# Substitutions in a minibinder against a thermostable hemolysin

The target, a thermostable hemolysin from Enterobacter kobei or possibly one domain of it: MPPYTLKWLHGEYEQNDISALIRENYQQVYQASISRCMPWLIGLYDANGELKAASGVHIASQGSLYLEKYLDSPIEVTLSSRLSQSVSRAAIVEIGNFAARDGASARIMFAALCQVLTEYQFSWIVFTGTKKIRNTFHRLNLNPILIMPANPARLGNDAHEWGKYYQYDPQIMAGELAGGHSALRKVRTSS

The starting binder, 87 residues long: SLMKYADKFLKANKDRKAFVLLLDFFTALYLYEKNKGTKKAEKARKEILKLIKKIKKQVRKLIKKRGYESKEDKELFEFLEKVKKEI

The predicted pose of the binder on its target:
Amino acid sequence: MPPYTLKWLHGEYEQNDISALIRENYQQVYQASISRCMPWLIGLYDANGELKAASGVHIASQGSLYLEKYLDSPIEVTLSSRLSQSVSRAAIVEIGNFAARDGASARIMFAALCQVLTEYQFSWIVFTGTKKIRNTFHRLNLNPILIMPANPARLGNDAHEWGKYYQYDPQIMAGELAGGHSALRKVRTSS
Amino acid sequence: SLMKYADKFLKANKDRKAFVLLLDFFTALYLYEKNKGTKKAEKARKEILKLIKKIKKQVRKLIKKRGYESKEDKELFEFLEKVKKEI
Repeated sequence: MPPYTLKWLHGEYEQNDISALIRENYQQVYQASISRCMPWLIGLYDANGELKAASGVHIASQGSLYLEKYLDSPIEVTLSSRLSQSVSRAAIVEIGNFAARDGASARIMFAALCQVLTEYQFSWIVFTGTKKIRNTFHRLNLNPILIMPANPARLGNDAHEWGKYYQYDPQIMAGELAGGHSALRKVRTSS
Repeated sequence: SLMKYADKFLKANKDRKAFVLLLDFFTALYLYEKNKGTKKAEKARKEILKLIKKIKKQVRKLIKKRGYESKEDKELFEFLEKVKKEI
């Protein structure tokens, strides 16, 4: 029996526990009142059915990514230039709107997300990571590429909804999914 | 849930193109239902029909590569036809 279950939900669906956890966490941690989550939400549920973590997902081939607001070029151009190799936009997924009940749940959530996205043949995750989120990645023995700080000036008026978020040193990061494969095998998922 | 058939198909077929097409399909279906009675619903309806064609094409491609039609393939085709008739 898998100890955890992942469930996917469209981010604009009416009141749901996944978006509630995200908004609650952002309000409590950052005093942020975010107006919209990412297009798809994923919840991590334990064996008792309790929601332990949540994240938003935005597939780059489906539209402009939120973190591209911080960039001068599209994410695939930025990554291709940084790596001196061609990176396909179709293989990139943004992860965001992250919330977890505790550190163990956060690590399990990241591992499960990476495992699922690898299974569906994506190659890269990209995210804006606060110091806490970046530390979680390092504890998984993942070495994401640091791209640049997430400068709130790039958001204009939208920056106000983020409260104190930018005090937590968010950085734009990219991780190659194949590179984290061995650390990801321990989480089983169902939906 | 309407995602039940998509989920069963995707678990049986780990295919990025099908995954993205099905996510786009459910987004369009949501927008159609949310905006019923407006011009936005008609735009969403056209997108759903376009996506149904693309999904069927991708599923047939996977069937050809695999060499047989699975139960999950058949159920997804039936579900897509039901949606097409209802919109």

The site combines target strands (W8, H10, W40, I59), helices (Q62, E119, Y120) and loops (E12, Y13, A90, A91, Q121, F122). The binder meets it with its first two helices and the loop between them. All structures and binding effects here are computed, and none is measured. Each mutant is built on and compared with the best design so far, called the reference.

1. R16V replaces a helix 2 arginine that touches target A90, A91, Q121 and F122 and hydrogen-bonds to the backbone of A90 and Q121. The substitution leaves a stronger predicted binder, which becomes the reference. Valine touches only target F122, but binder M3, A6 and D7 now reach target Y13, W40 and K7, while binder L10 and V20 lose some contact. The gain may come from helix 1 settling differently.

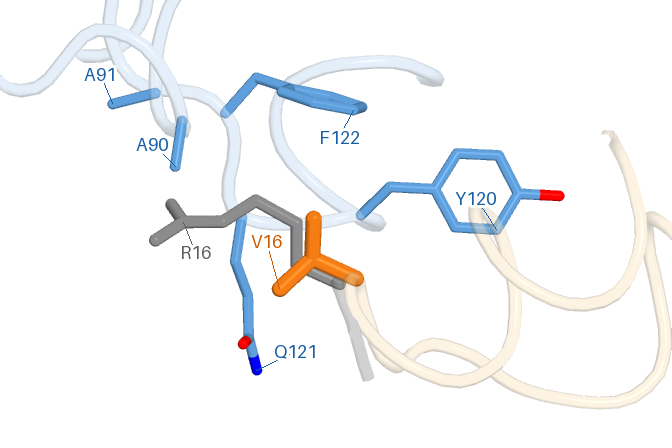
R16V beside target A90, A91, Y120, Q121 and F122, with the old side chain gray, the new one orange and target residues blue. Dashes in these pictures mark polar contacts in a single prediction; the text goes by what most predictions agree on, which may be fewer bonds.

2. It is through L23I, at a helix 2 leucine resting against target W40 and I59, that the binder is next modified. Its predicted affinity holds about steady, and the reference stays. Isoleucine keeps both partners, suggesting that this greasy patch accepts either branching pattern.

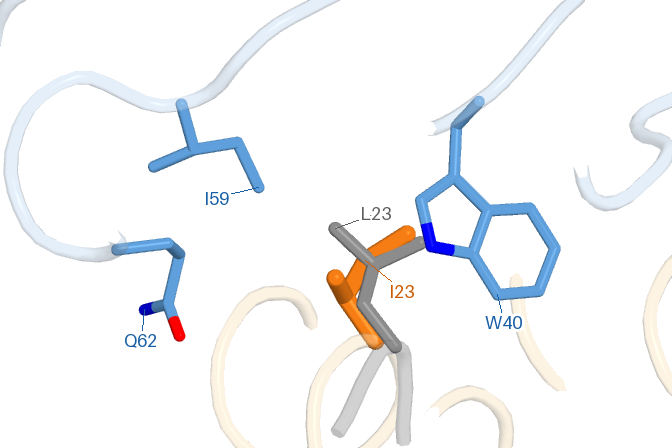
L23I with target W40, I59 and Q62.

3. D7Y changes a helix 1 aspartate that lies against target K7 and hydrogen-bonds to the backbone of target W8. For this variant, predicted binding strength shrinks sharply, and no reliable bound arrangement emerges. A small acid probably suits the strand backbone and nearby lysine better than a bulky, neutral ring does.

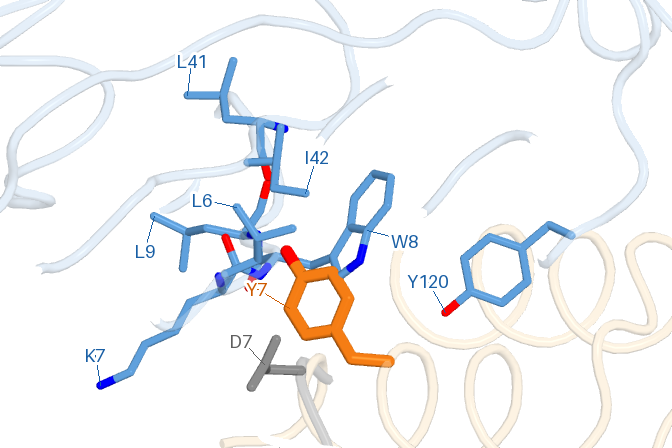
D7Y overlaid on the reference pose, near target K7, W8 and Y120.

4. F19S removes a helix 2 ring that sits among target W8, Y120 and F122. That leaves a much weaker predicted binder, with no trustworthy placement on the target. Serine is presumably too small and polar to fill the space between these aromatic side chains.

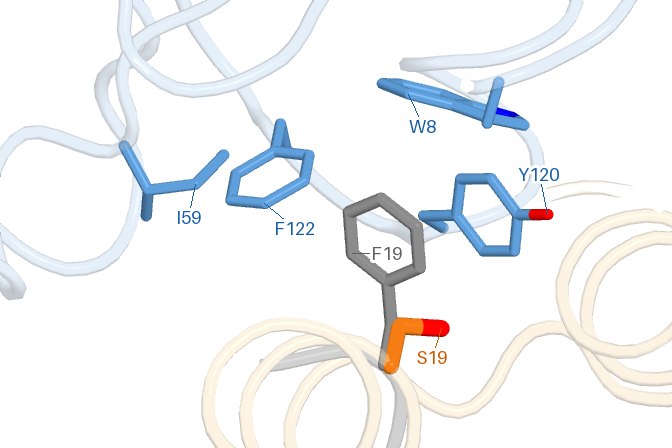
F19S overlaid on the reference pose, with target W8, I59, Y120 and F122.

5. K11R alters a helix 1 lysine that leans on target W8 and hydrogen-bonds to the backbone of target L6. Predicted affinity falls. Arginine gives up both contacts and bonds to the backbone of target S190 instead. The charge is unchanged, so lysine's reach and smaller tip may be what suits this spot.

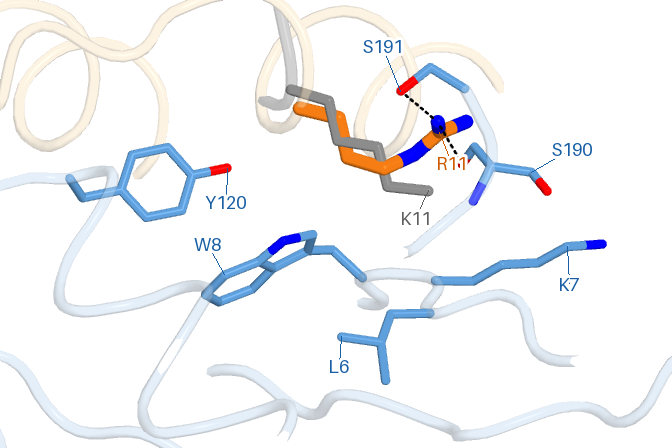
K11R with target L6, W8 and S190.

6. L10Y replaces a helix 1 leucine that nestles against target W8 and W40, with a backbone hydrogen bond to target Y120. For this variant, computed binding strength drops steeply, and its position on the target is uncertain. Tyrosine may be too large or too polar for the space.

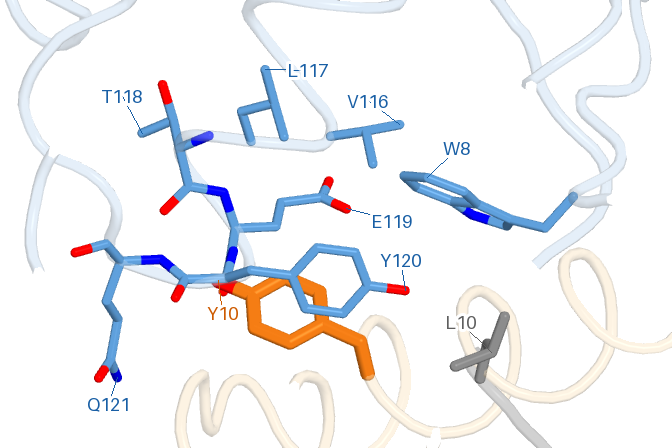
L10Y overlaid on the reference pose, near target W8, E119 and Y120.

7. L10F puts a ring without the hydroxyl in place of the same leucine, against target W8 and W40. It leaves a far weaker predicted binder. Phenylalanine keeps leucine's contacts, though binder K11 no longer touches target W8. The contacts hardly explain so large a loss, but both rings faring poorly suggests that shape matters.

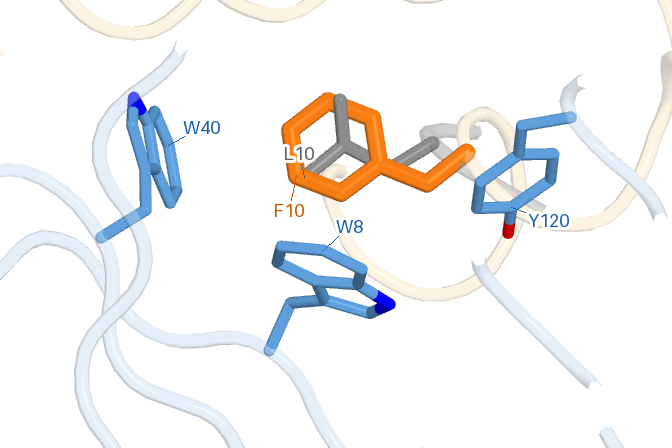
L10F with target W8, W40 and Y120.

8. It is with F26V that helix 2 trades a ring touching target W40 for a short, branched side chain. Predicted affinity falls a long way. Valine still reaches W40, and binder T27 and Y30 gain hydrogen bonds to target H10 and E14. However, binder M3, A6 and D7 lose the contacts they gained with R16V, so phenylalanine may help position helix 1.

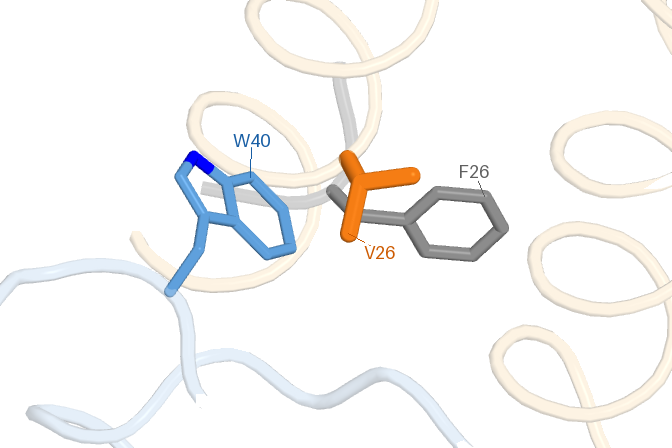
F26V beside target W40.

9. L10V shortens the binder leucine that meets target W8 and W40. For this variant, modelled binding strength shrinks greatly, with no dependable complex. Valine likely reaches the tryptophans less well and is less comfortable in a helix. Hydrophobicity alone seems insufficient here.

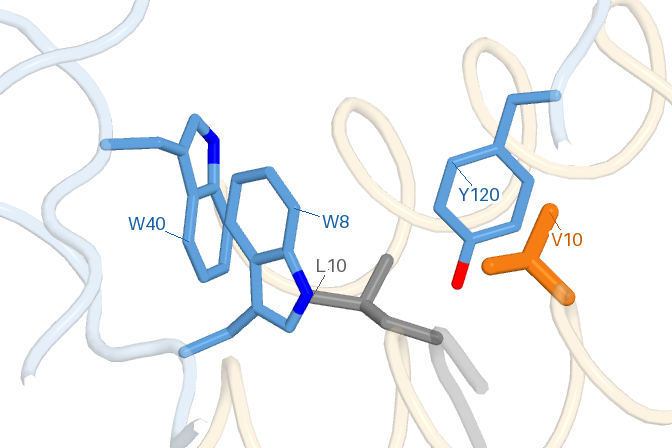
L10V overlaid on the reference pose, with target W8, W40 and Y120.

10. F26W enlarges the binder ring next to target W40. It leaves a much weaker predicted binder that cannot be placed with confidence. Taken with F26V, this suggests a space fitted to phenylalanine, which valine underfills and tryptophan crowds.

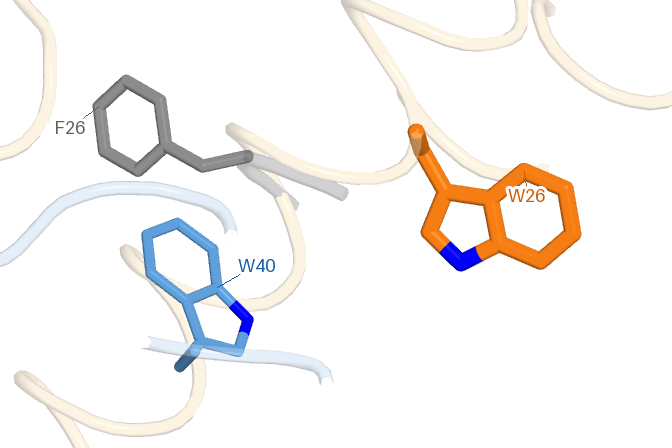
F26W overlaid on the reference pose, beside target W40.

11. N13Y/L23I/L31E changes the binder in three places. Its loop residue N13 only grazes target Y120, while in helix 2 its L23 touches target W40 and I59 and its L31 has no lasting partner. Predicted affinity rises, and all three substitutions enter the reference. The new tyrosine still only brushes Y120, isoleucine keeps W40 but not I59, and the glutamate sits near the like charge of target E12. Elsewhere, binder K11 and K14 gain contact with target S191 and E119, and binder V16 forms a backbone hydrogen bond with target Y120. The local contacts do not explain the gain, and no single substitution can take credit. L23I alone was about neutral.

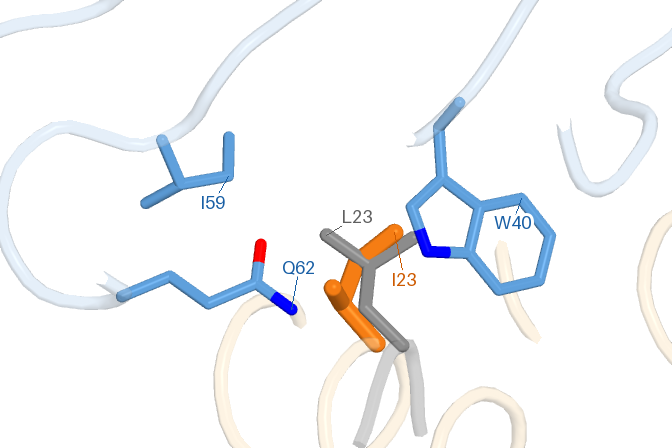
L23I, one of this mutant's substitutions, with target W40, I59 and Q62.

12. L10E puts an acid in place of the binder leucine lying against target W8 and W40. For this variant, expected binding strength shrinks drastically, and no convincing bound geometry appears. Burying a charge against tryptophans is probably costly, and glutamate, like the other replacements, lacks leucine's shape.

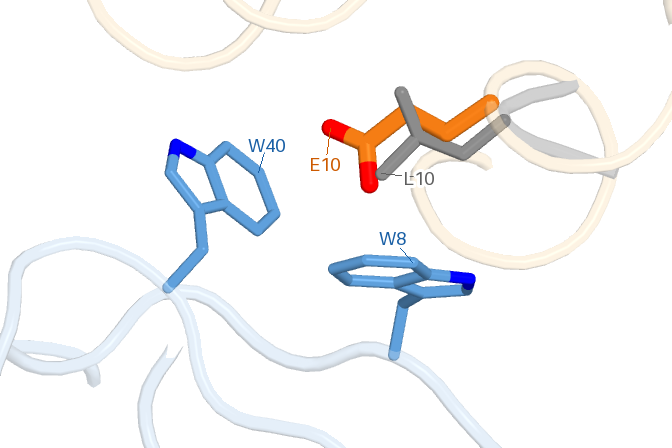
L10E overlaid on the reference pose, with target W8 and W40.

13. F19V swaps the binder ring amid target W8, Y120 and F122 for a small hydrophobic group. It leaves a far weaker predicted binder, whose docking is uncertain. Since serine fares similarly, the position seems to need bulk, and perhaps aromatic character, beyond simply being nonpolar.

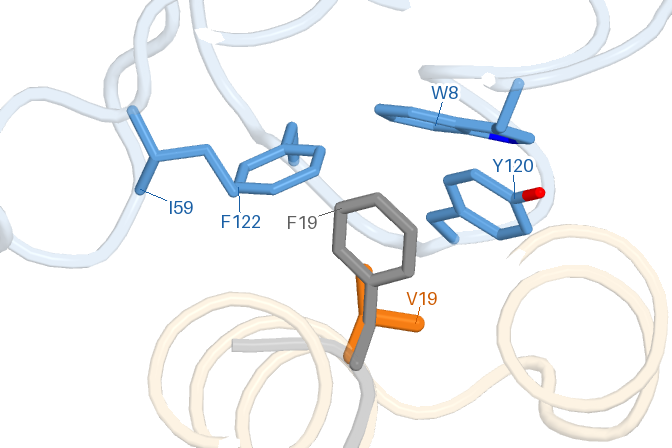
F19V with target W8, I59, Y120 and F122.

14. It is through V16R that the binder regains its original arginine, replacing a valine that touches target Q121 and F122 and bonds backbone to backbone with target Y120. Predicted affinity rises, and this becomes the reference. Arginine keeps those contacts, reaches target A90 and A91, and hydrogen-bonds to the backbone of A90 and Q121, though binder K11 loses target S191. Because the opposite swap also helped earlier, the preference probably depends on context. With N13Y/L23I/L31E present, arginine's bonds coexist with the helix 1 contacts that the starting design lacked.

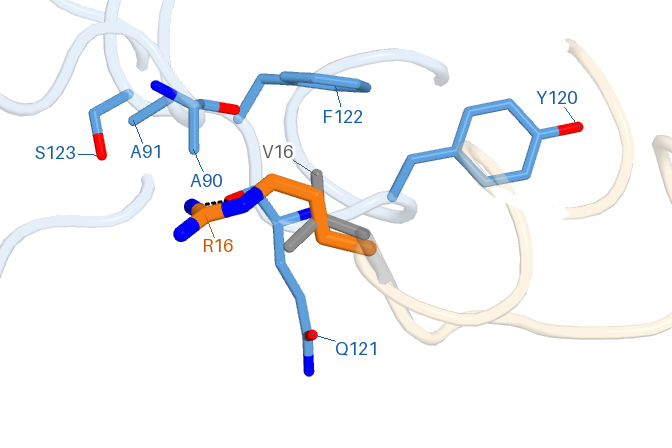
V16R with target A90, A91, Y120, Q121 and F122.

15. Y30E replaces a helix 2 tyrosine that touches target H10 and E12 and hydrogen-bonds to the backbone of E12. For this variant, predicted binding strength persists at about the same level, so the reference stays. Glutamate keeps only H10, while binder K34 trades its salt bridge with target E12 for a bond to that residue's backbone. The lysine may make up for the lost tyrosine bond.

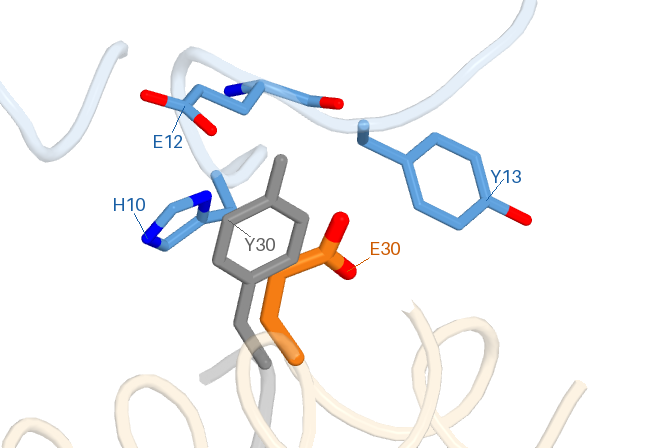
Y30E with target H10, E12 and Y13.

16. K4W changes a helix 1 lysine that just skims target Y13. It leaves a roughly equal predicted binder and is not carried forward. Tryptophan finds no persistent partner, although binder M3 picks up target L9. The position probably lies too far outside the interface for added bulk to help.

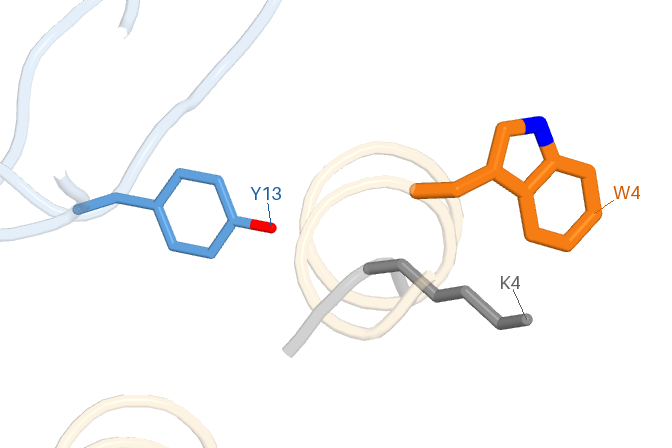
K4W near target Y13.

The best design overall is mutant 14, which differs from the start by N13Y/L23I/L31E. It has a confidently modelled interface and is predicted to bind far better than the starting binder.

Its sequence: SLMKYADKFLKAYKDRKAFVLLIDFFTALYEYEKNKGTKKAEKARKEILKLIKKIKKQVRKLIKKRGYESKEDKELFEFLEKVKKEI

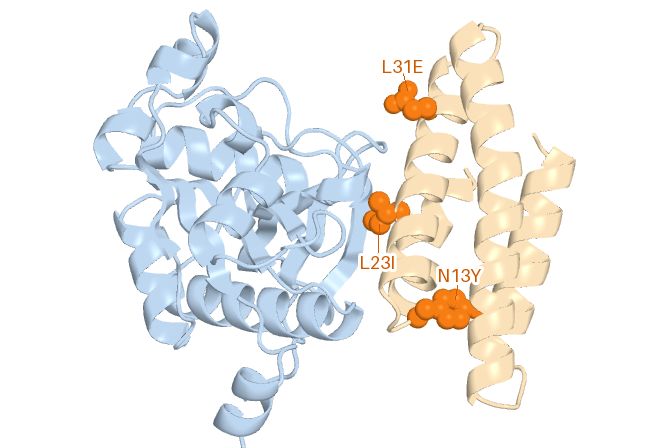
The final complex, with the target pale blue, the binder pale orange and side chains that differ from the start as orange spheres.

The predictions favor a closely fitted hydrophobic center against target W8, W40, I59, Y120 and F122. On the binder, that means leucine at 10, phenylalanine at 19 and 26, and leucine or isoleucine at 23. Around this center they favor polar side chains that reach the target's backbone: binder D7 to target W8, binder K11 to target L6 and, with N13Y/L23I/L31E in place, binder R16 to target A90 and Q121. Binder K14 and K34 form modelled salt bridges with target E119 and E12, though neither is tested by substitution, and binder positions 4 and 30 appear tolerant.

The binder changes to avoid, by these predictions, are rings, valine or an acid at 10, small side chains at 19, a smaller or larger one at 26, tyrosine at 7 and arginine at 11.